The target is a DUF2513 domain-containing protein from Bacilli, and our sequence may be just one domain of it. The binding site is mostly helical, with acidic side chains among hydrophobic and aromatic ones.

Here is the target: MITIGESFELFLETLKHSNPNVLTLSDELIEYYLLEGFAIEAPAYLSKFTLDRLSNEGIIDKEILGESKRLQSVYFLIDQMKVWDSPSIKKSSEWKEVFSLSDKICELVHKKWTDEEIEYLKTL

We start from this 64-residue minibinder with four helices: QKKLSDEEILKLAKKYIEKMAKYYKARGDPEELKAVKKLKKFSDEELLSAFGNVSIERIEKRFQ

Here is the predicted structure of the unmutated complex.
């Protein structure tokens, strides 16, 4: 089993790879971060197990948890759809929701924790 | 969409984790390889939580 700090680091890495700034990259990099990264990272690093663990330890609050559960719900919606290609990622309303939620969750994390505190939490 | 048993999910998850590690090592992406090494430390409970409801065909297509 990984440490709580590793769980938090992987949680943050998932949000980094689904940041709306990814859309400014080449199609090759969009596919690398979303189709190869986020596709596995979202179910693995935003799993019920991970979210419950981070919430129980107070690392994420109720608002962060709620938005993260919403992101996971949107992930499983798009998992069943034929929208896993670069044109769809740029146009789909469901993908836009993914990017919006990821950006919001990052904002909430940085509202709760300073950069120094985040780095310390990753060591736990 | 296929419903897999826990044993089938664990077998596929472990297979894909090994493929991911080989892929990121060959690509020369140390940050992604580091993340995959953490994924190798996942317990069976963590793997089932992570992969129990994902579309396996989509993931297989990506890492073939």
């Amino acid at each position: 089993m990984i440490t709580i700090g590793e769980s938090f680091e992987l949680f943050l890495e998932t949000l980094k790879h689904s940041n709306p700034n990814v859309l400014t990259l080449s199609d090759e990099l969009i596919e690398y971060y979303l189709l190869e990264g986020f596709a596995i990272e979202a179910p693995a690093y935003l799993s019920k197990f991970t979210l419950d663990r981070l919430s129980n330890e107070g690392i994420i609050d109720k608002e962060i948890l709620g938005e993260s559960k919403r992101l996971q719900s949107v992930y499983f919606l798009i998992d069943q759809m034929k929208v896993w290609d670069s044109p769809s990622i740029k146009k789909s309303s469901e993908w836009k929701e993914v990017f919006s939620l990821s950006d919001k969750i990052c904002e909430l994390v940085h509202k709760k924790w300073t950069d120094e505190e985040i780095e310390y939490l990753k060591t736990l | 969409q296929k419903k897999l048993s826990d044993e089938e999910i664990l077998k596929l998850a472990k297979k894909y984790i090994e493929k991911m590690a080989k892929y990121y090592k060959a690509r020369g992406d140390p940050e992604e390889l580091k993340a995959v090494k953490k994924l190798k430390k996942f317990s069976d409970e963590e793997l089932l939580s992570a992969f129990g409801n994902v579309s396996i065909e989509r993931i297989e297509k990506r890492f073939q």

All structures and binding effects here are computed, and none has been tested by experiment. At each step, a script makes replacements in the best design so far, the parent sequence.

## Step 1: F42V/R58K

The binder's loop residue Phe42 rests against target Ile2, Leu10, Ala44 and Tyr45. Its Arg58, in helix 4, forms a salt bridge with target Asp79, hydrogen-bonds to Tyr75 and lies against Trp84.

The variant scores below the parent sequence and has no reliable modeled pose. Valine fills less space than phenylalanine, and lysine keeps the charge without arginine's flat guanidinium group. Either loss could matter.

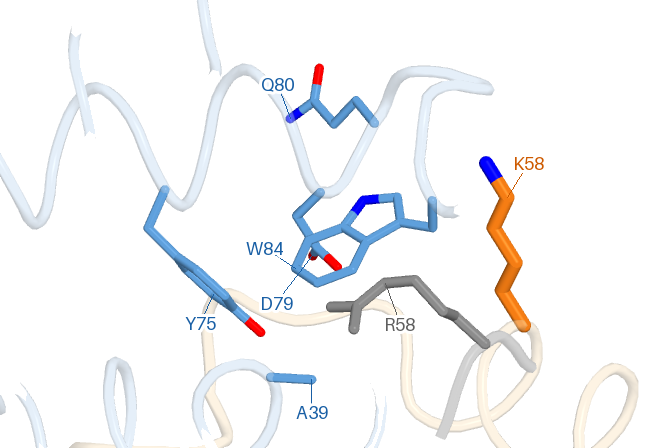
R58K laid onto the earlier pose near Tyr75, Asp79 and Trp84, with the old side chain gray, the new one orange and target residues blue. Throughout, dashed lines are the polar contacts of just the one model drawn; only those that persist from model to model count as bonds in the text.

## Step 2: R27E/E46L/F51L

Arg27, in binder helix 1, leans on target Tyr32. In helix 3, Glu46 touches target Phe49 and Phe51 touches target Ile40.

Predicted affinity is lower, and the binder's placement becomes uncertain. Glutamate at 27 may be unwelcome near an acidic surface, but we cannot separate that from the two leucines.

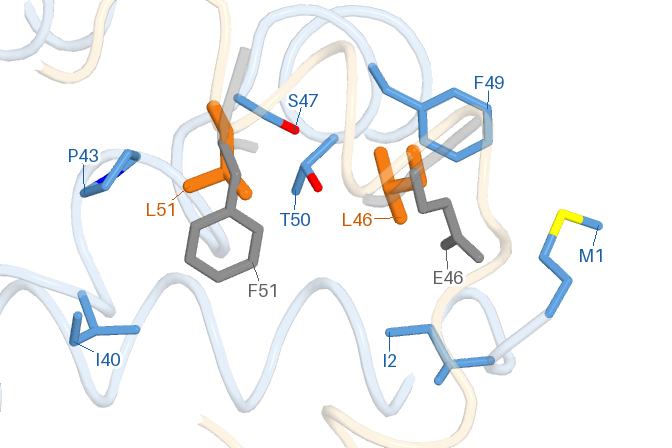
E46L and F51L overlaid on the earlier pose, with target Ile40, Pro43 and Phe49.

## Step 3: S49Q/N53H/S55H

Binder Ser49, in helix 3, hydrogen-bonds to the backbone of target Phe49. In the following loop, Asn53 touches target Phe76, and Ser55 uses its backbone to hydrogen-bond to target Asp79.

This combination scores below the parent sequence, with no dependable pose. All three side chains grow, so crowding is one possibility.

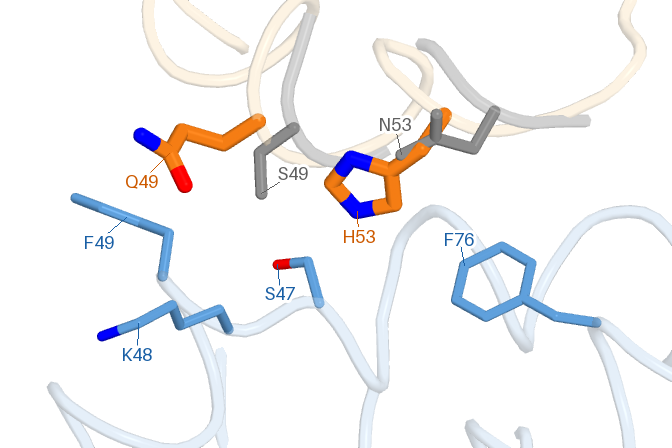
S49Q and N53H beside target Ser47, Lys48, Phe49 and Phe76.

## Step 4: K41I/V54K

Lys41, in binder helix 2, pairs with target Glu6, touches Ile2 and shares a backbone hydrogen bond with Met1. The binder's loop residue Val54 sits on target Pro43.

Again predicted affinity is lower and the pose unresolved. Isoleucine cannot form the salt bridge, while lysine brings charge to a nonpolar contact; either might contribute.

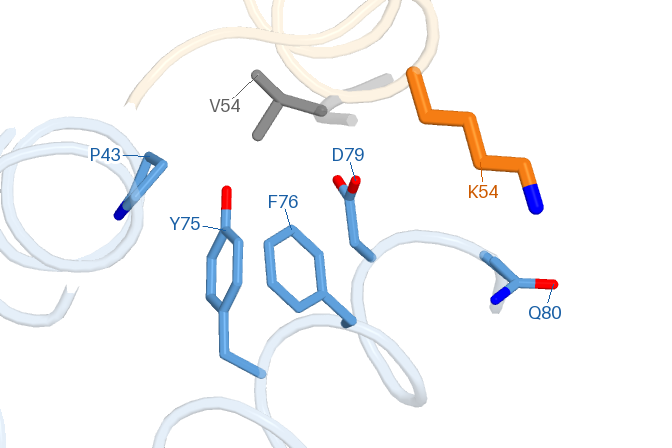
V54K near target Pro43, Tyr75 and Phe76.

## Step 5: S43P

Ser43 lies in the loop between binder helices 2 and 3 and has no consistent contact with the target.

With proline there, the design scores below the parent sequence and loses its well-defined pose. Contacts do not explain this. Proline restricts the backbone, which might disturb the loop in this particular sequence.

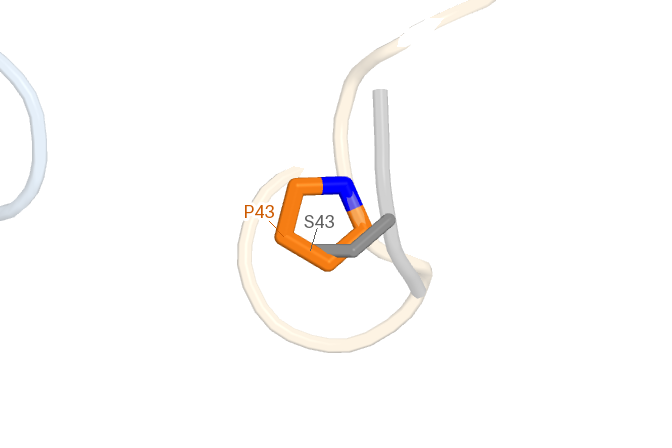
S43P, with no target residue close enough to be drawn.

## Step 6: Q1Y

Gln1, at the binder's N-terminus, only grazes target Gln80.

Predicted affinity is essentially unchanged, so we keep the parent sequence. The tyrosine brushes target Asp79, and elsewhere binder Arg62 gains contact with target Trp84. The terminus is probably too peripheral for a ring to add much.

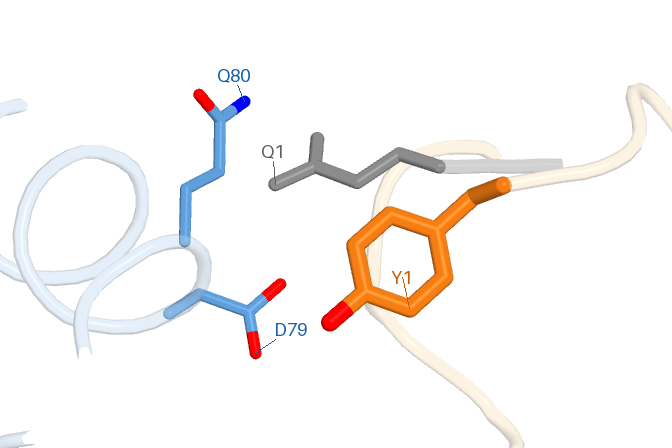
Q1Y near target Asp79 and Gln80.

## Step 7: K41E/R62Y

Binder Lys41 has its salt bridge to target Glu6. Arg62, in helix 4, has one to target Glu31 and also lies against Leu35 and Glu36.

The variant scores level with the parent sequence and is not retained. Glu41 of the binder keeps the backbone bond to target Met1 but puts like charge near Glu6. Tyr62 touches target Leu35 and hydrogen-bonds to the backbone of Trp84. Perhaps that compensates, or perhaps neither salt bridge is worth much.

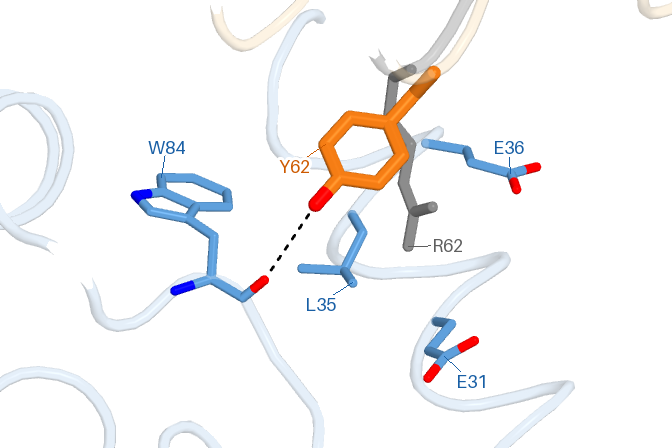
R62Y among target Glu31, Leu35, Glu36 and Trp84.

## Step 8: M20S/R27E/R58Q

In binder helix 1, Met20 contacts target Ile40 and Arg27 contacts target Tyr32. Arg58 engages the target's Tyr75, Asp79 and Trp84.

Predicted affinity comes out lower, without a trustworthy pose. Shrinking a hydrophobic side chain and removing two positive charges could each hurt against this partly nonpolar, acidic site.

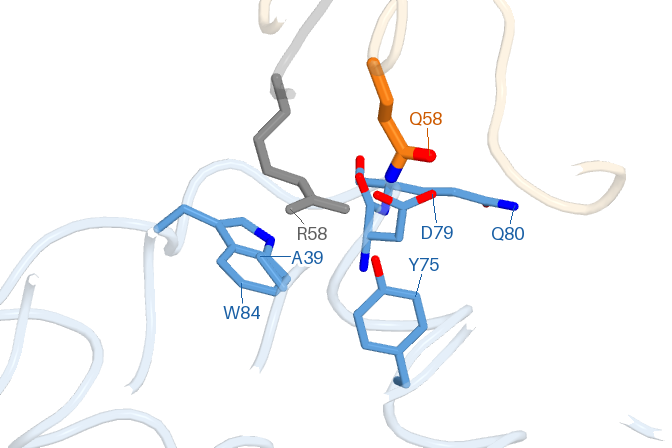
R58Q superimposed on the earlier pose, near target Tyr75, Asp79 and Trp84.

## Step 9: L39W/E45D/R58F

Leu39, in binder helix 2, lightly touches target Ile40, Ala44 and Tyr45. Glu45, in helix 3, rests on target Phe49, and Arg58 pairs with target Asp79.

The result scores below the parent sequence, and no convincing pose emerges. Phenylalanine cannot form the salt bridge, and tryptophan may be too bulky at 39, though neither is tested alone.

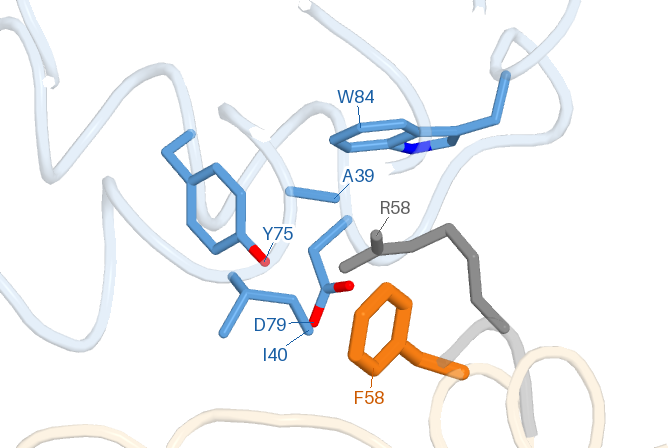
R58F laid onto the earlier pose, with target Tyr75, Asp79 and Trp84.

## Step 10: S55N

Ser55, in the loop before binder helix 4, hydrogen-bonds to target Asp79 through its backbone.

Predicted affinity is higher, and this becomes the parent sequence. Asn55 preserves that bond and adds one to the backbone of Asp79, so its amide probably helps secure the loop. Farther away, binder Tyr24 and Arg27 gain a hydrogen bond and a salt bridge, respectively, to target Glu36, while Tyr24 leaves target Tyr32.

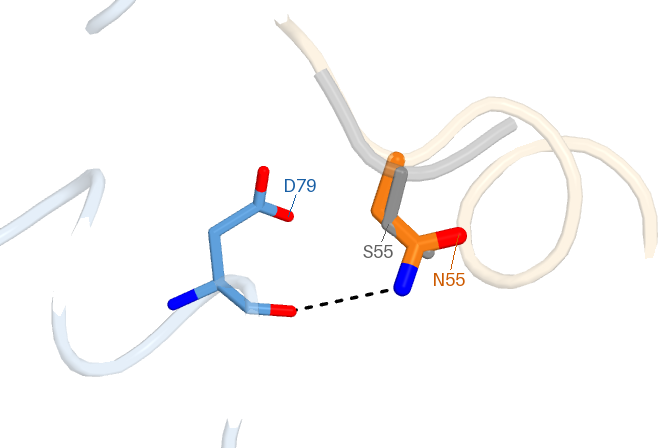
S55N beside target Asp79.

## Step 11: R27E/R58S/I59V

Binder Arg27 now contacts target Tyr32 and Glu36. In helix 4, Arg58 still meets target Tyr75, Asp79 and Trp84, and Ile59 touches target Ile40.

This design scores far below the parent sequence and cannot be placed reliably. Giving up both arginine salt bridges is a plausible cause, possibly compounded by the shorter valine.

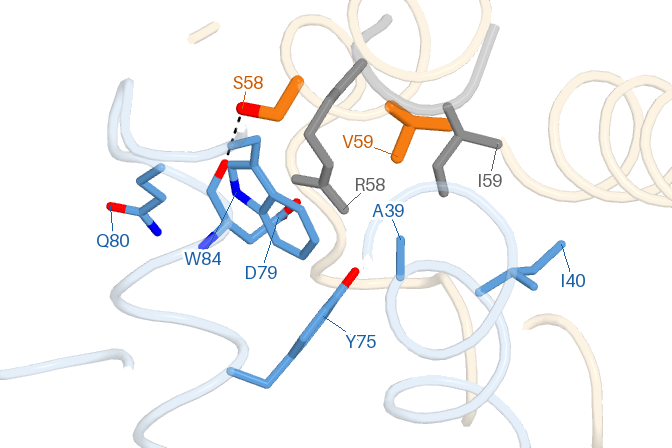
R58S and I59V near target Ile40, Tyr75, Asp79 and Trp84.

## Step 12: R58W

Here binder Arg58, with its contacts to target Tyr75, Asp79 and Trp84, is replaced on its own.

Predicted affinity is far lower, and the pose is again undefined. Tryptophan offers a flat surface but no charge. Since the variants containing lysine, glutamine, phenylalanine and serine also lose ground, the position probably needs arginine's combination of reach, charge and shape, although only this step isolates it.

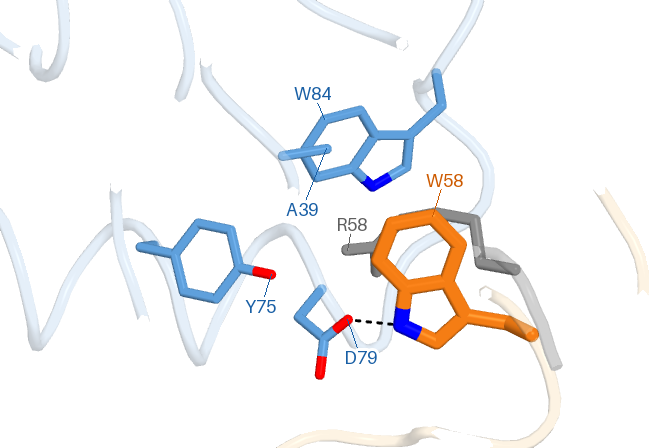
R58W with target Tyr75, Asp79 and Trp84.

## Step 13: L39I/A50G/F63A

Binder Leu39 touches target Tyr45, Ala50 in helix 3 sits on target Ala44, and Phe63 in helix 4 lies against target Glu36.

Together the replacements score below the parent sequence. Ile39 reaches target Ile40 as well as Tyr45, but Gly50 only skims the surface and Ala63 has no lasting contact. Binder Tyr23, Tyr24 and Arg27 also lose their polar links to target Glu36. Reduced packing may outweigh the gains, and glycine may loosen its helix.

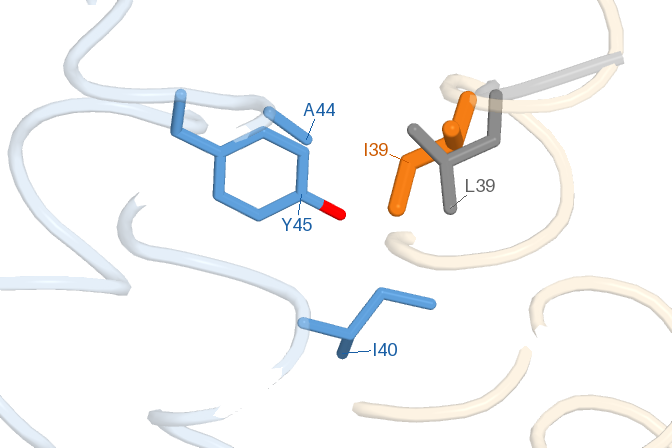
L39I near target Ile40, Ala44 and Tyr45.

## Step 14: M20L/E32S/V54I

Binder Met20 touches target Ile40, and Val54 touches target Pro43 and Tyr75. Glu32, in helix 2, rests on target Tyr32, close to the like charge of target Glu41.

The variant scores above the parent sequence and takes its place. Leu20 contacts target Gly37 and Ile40, Ser32 hydrogen-bonds to target His17, and Ile54 lies on target Pro43 and Phe76. Binder Tyr24 switches its hydrogen bond from target Glu36 to Glu41. Less repulsion and better nonpolar fit may both contribute.

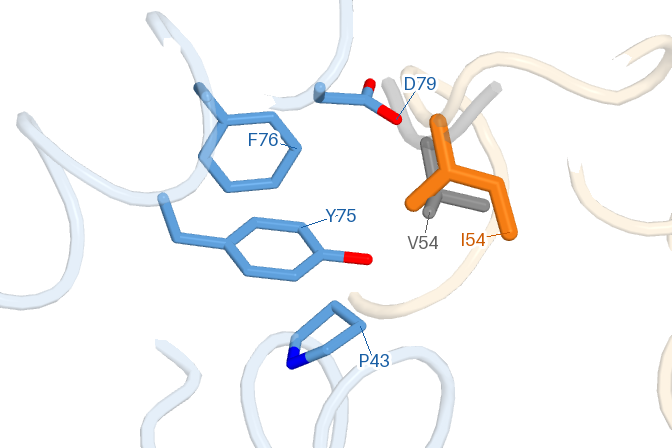
V54I among target Pro43, Tyr75 and Phe76.

## Step 15: Y24F/R27V

In binder helix 1, Tyr24 lies against target Tyr32 and hydrogen-bonds to Glu41. Arg27 also touches Tyr32 and pairs with target Glu28.

Predicted affinity stays about the same, and the parent sequence stands. Phe24 settles against target His17 and Tyr33, and Val27 against target Leu29. New packing may offset the lost polar contacts, suggesting that this edge accepts more than one chemistry.

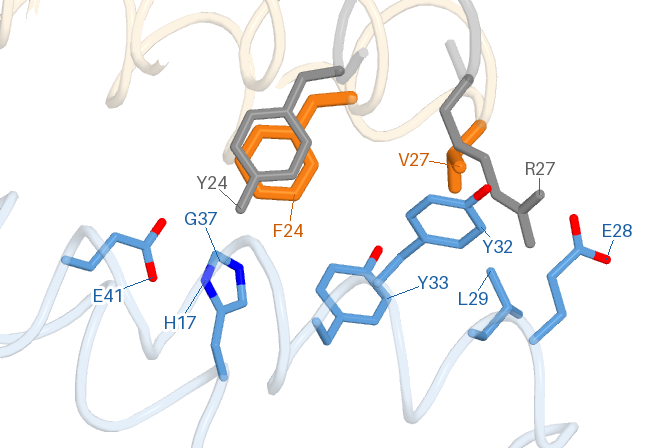
Y24F and R27V with target His17, Glu28, Leu29, Tyr32, Tyr33 and Glu41.

## Step 16: L39F/S43P

Binder Leu39 contacts target Tyr45, while Ser43 still has no regular partner on the target.

This pair scores above the parent sequence, and we carry both forward. Phe39 spreads across target Ile40, Ala44 and Tyr45, and binder Tyr24 gains a hydrogen bond to target His17. Pro43 makes no consistent contact. The ring's broader coverage is a likely benefit, but it is not isolated. Proline alone was unfavorable in step 5, so its effect may depend on the surrounding sequence.

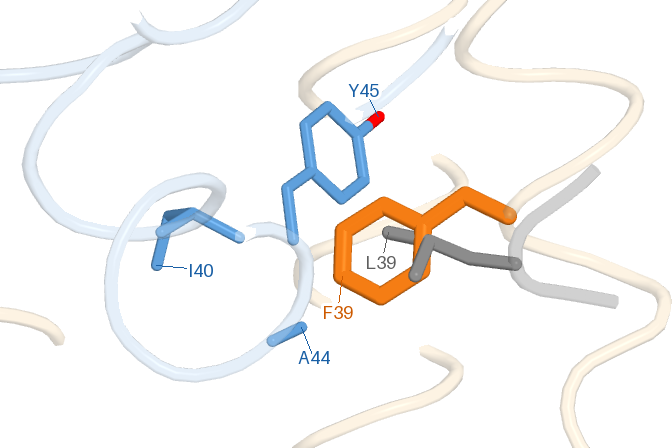
L39F with target Ile40, Ala44 and Tyr45.

## Step 17: K41R/E46Q/I59L

Binder Lys41 pairs with target Glu6, Glu46 rests on target Phe49, and Ile59 on target Ile40.

Predicted affinity is higher, giving us a new parent sequence. Arg41 keeps the salt bridge, touches target Ile2 and hydrogen-bonds to the backbone of Met1. Gln46 and Leu59 retain their predecessors' partners. Arginine's added contacts may help, as may shedding a negative charge, but the credit cannot be divided.

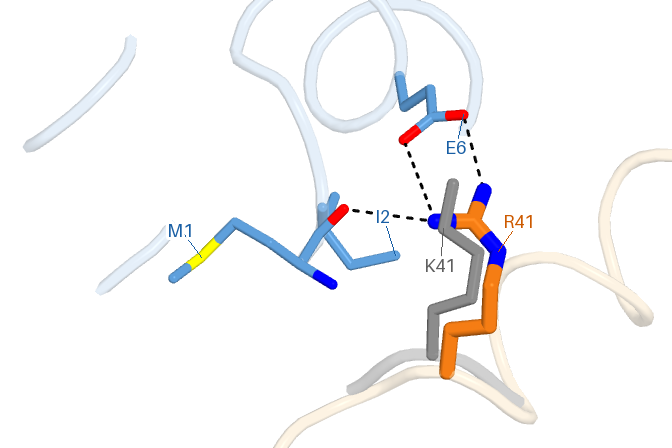
K41R beside target Met1, Ile2 and Glu6.

## Step 18: R27H/A35G

Binder Arg27 by now has no stable target contact, and Ala35, in helix 2, sits against target Glu13.

The design scores below the parent sequence and is set aside. His27 finds target Tyr32, but Gly35 only grazes target Leu10, Glu13 and Tyr45. Losing alanine's methyl group may cost both packing and helix stability.

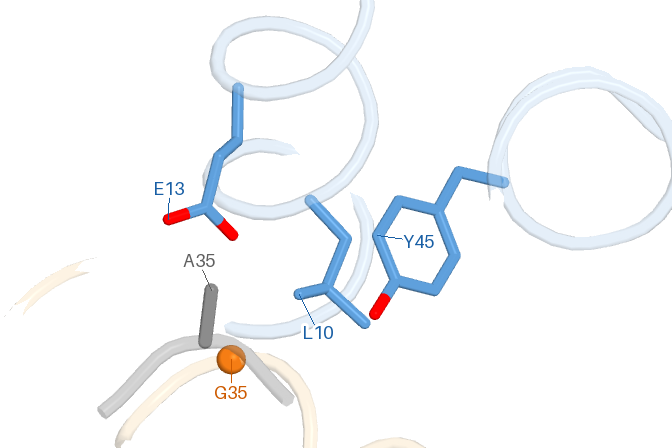
A35G near target Leu10, Glu13 and Tyr45.

## What the predictions favor

The best design comes from step 17 and carries M20L/E32S/L39F/K41R/S43P/E46Q/V54I/N55 in place of Ser55, together with I59L. It scores far above the start, and its interface is modeled with confidence.

Its sequence is: QKKLSDEEILKLAKKYIEKLAKYYKARGDPESLKAVKKFKRFPDEQLLSAFGNINIERLEKRFQ

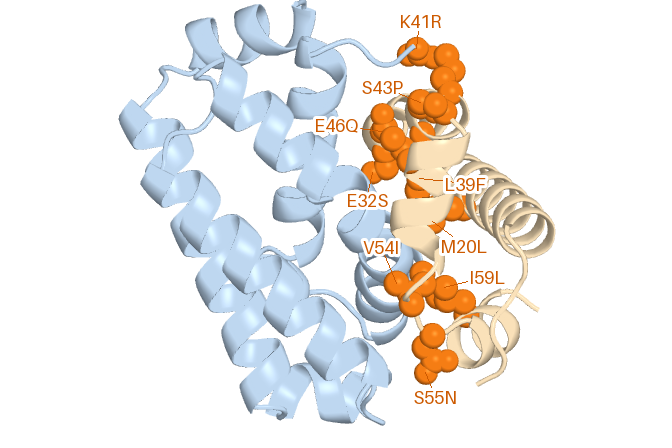
The final complex, with the target pale blue, the binder pale orange and side chains that differ from the start as orange spheres.

The predictions favor broad hydrophobic coverage. Binder Tyr16, Leu20, Phe39, Phe51, Leu59 and Phe63 gather around target Ile40. Binder Phe39 and Phe42 cover target Ala44 and Tyr45, and Ile54 meets target Pro43, Tyr75 and Phe76. Small side chains fit at binder 35 and 50, where alanine touches the target directly.

The clearest polar preferences lie at target Asp79: arginine at binder 58 for the salt bridge, and asparagine at 55 for an extra hydrogen bond. Binder Lys38, Arg41 and Arg62 meet target glutamates, although 41 and 62 tolerate a joint replacement. Neutral hydrogen-bonding groups, binder Tyr24 and Ser32, suit the area around target His17.

The models argue against replacing binder Arg58. More tentatively, because these changes come in combinations, they disfavor glutamate at binder 27, lysine at 54, glycine in the contacting helices and trimming the hydrophobic side chains that face the target.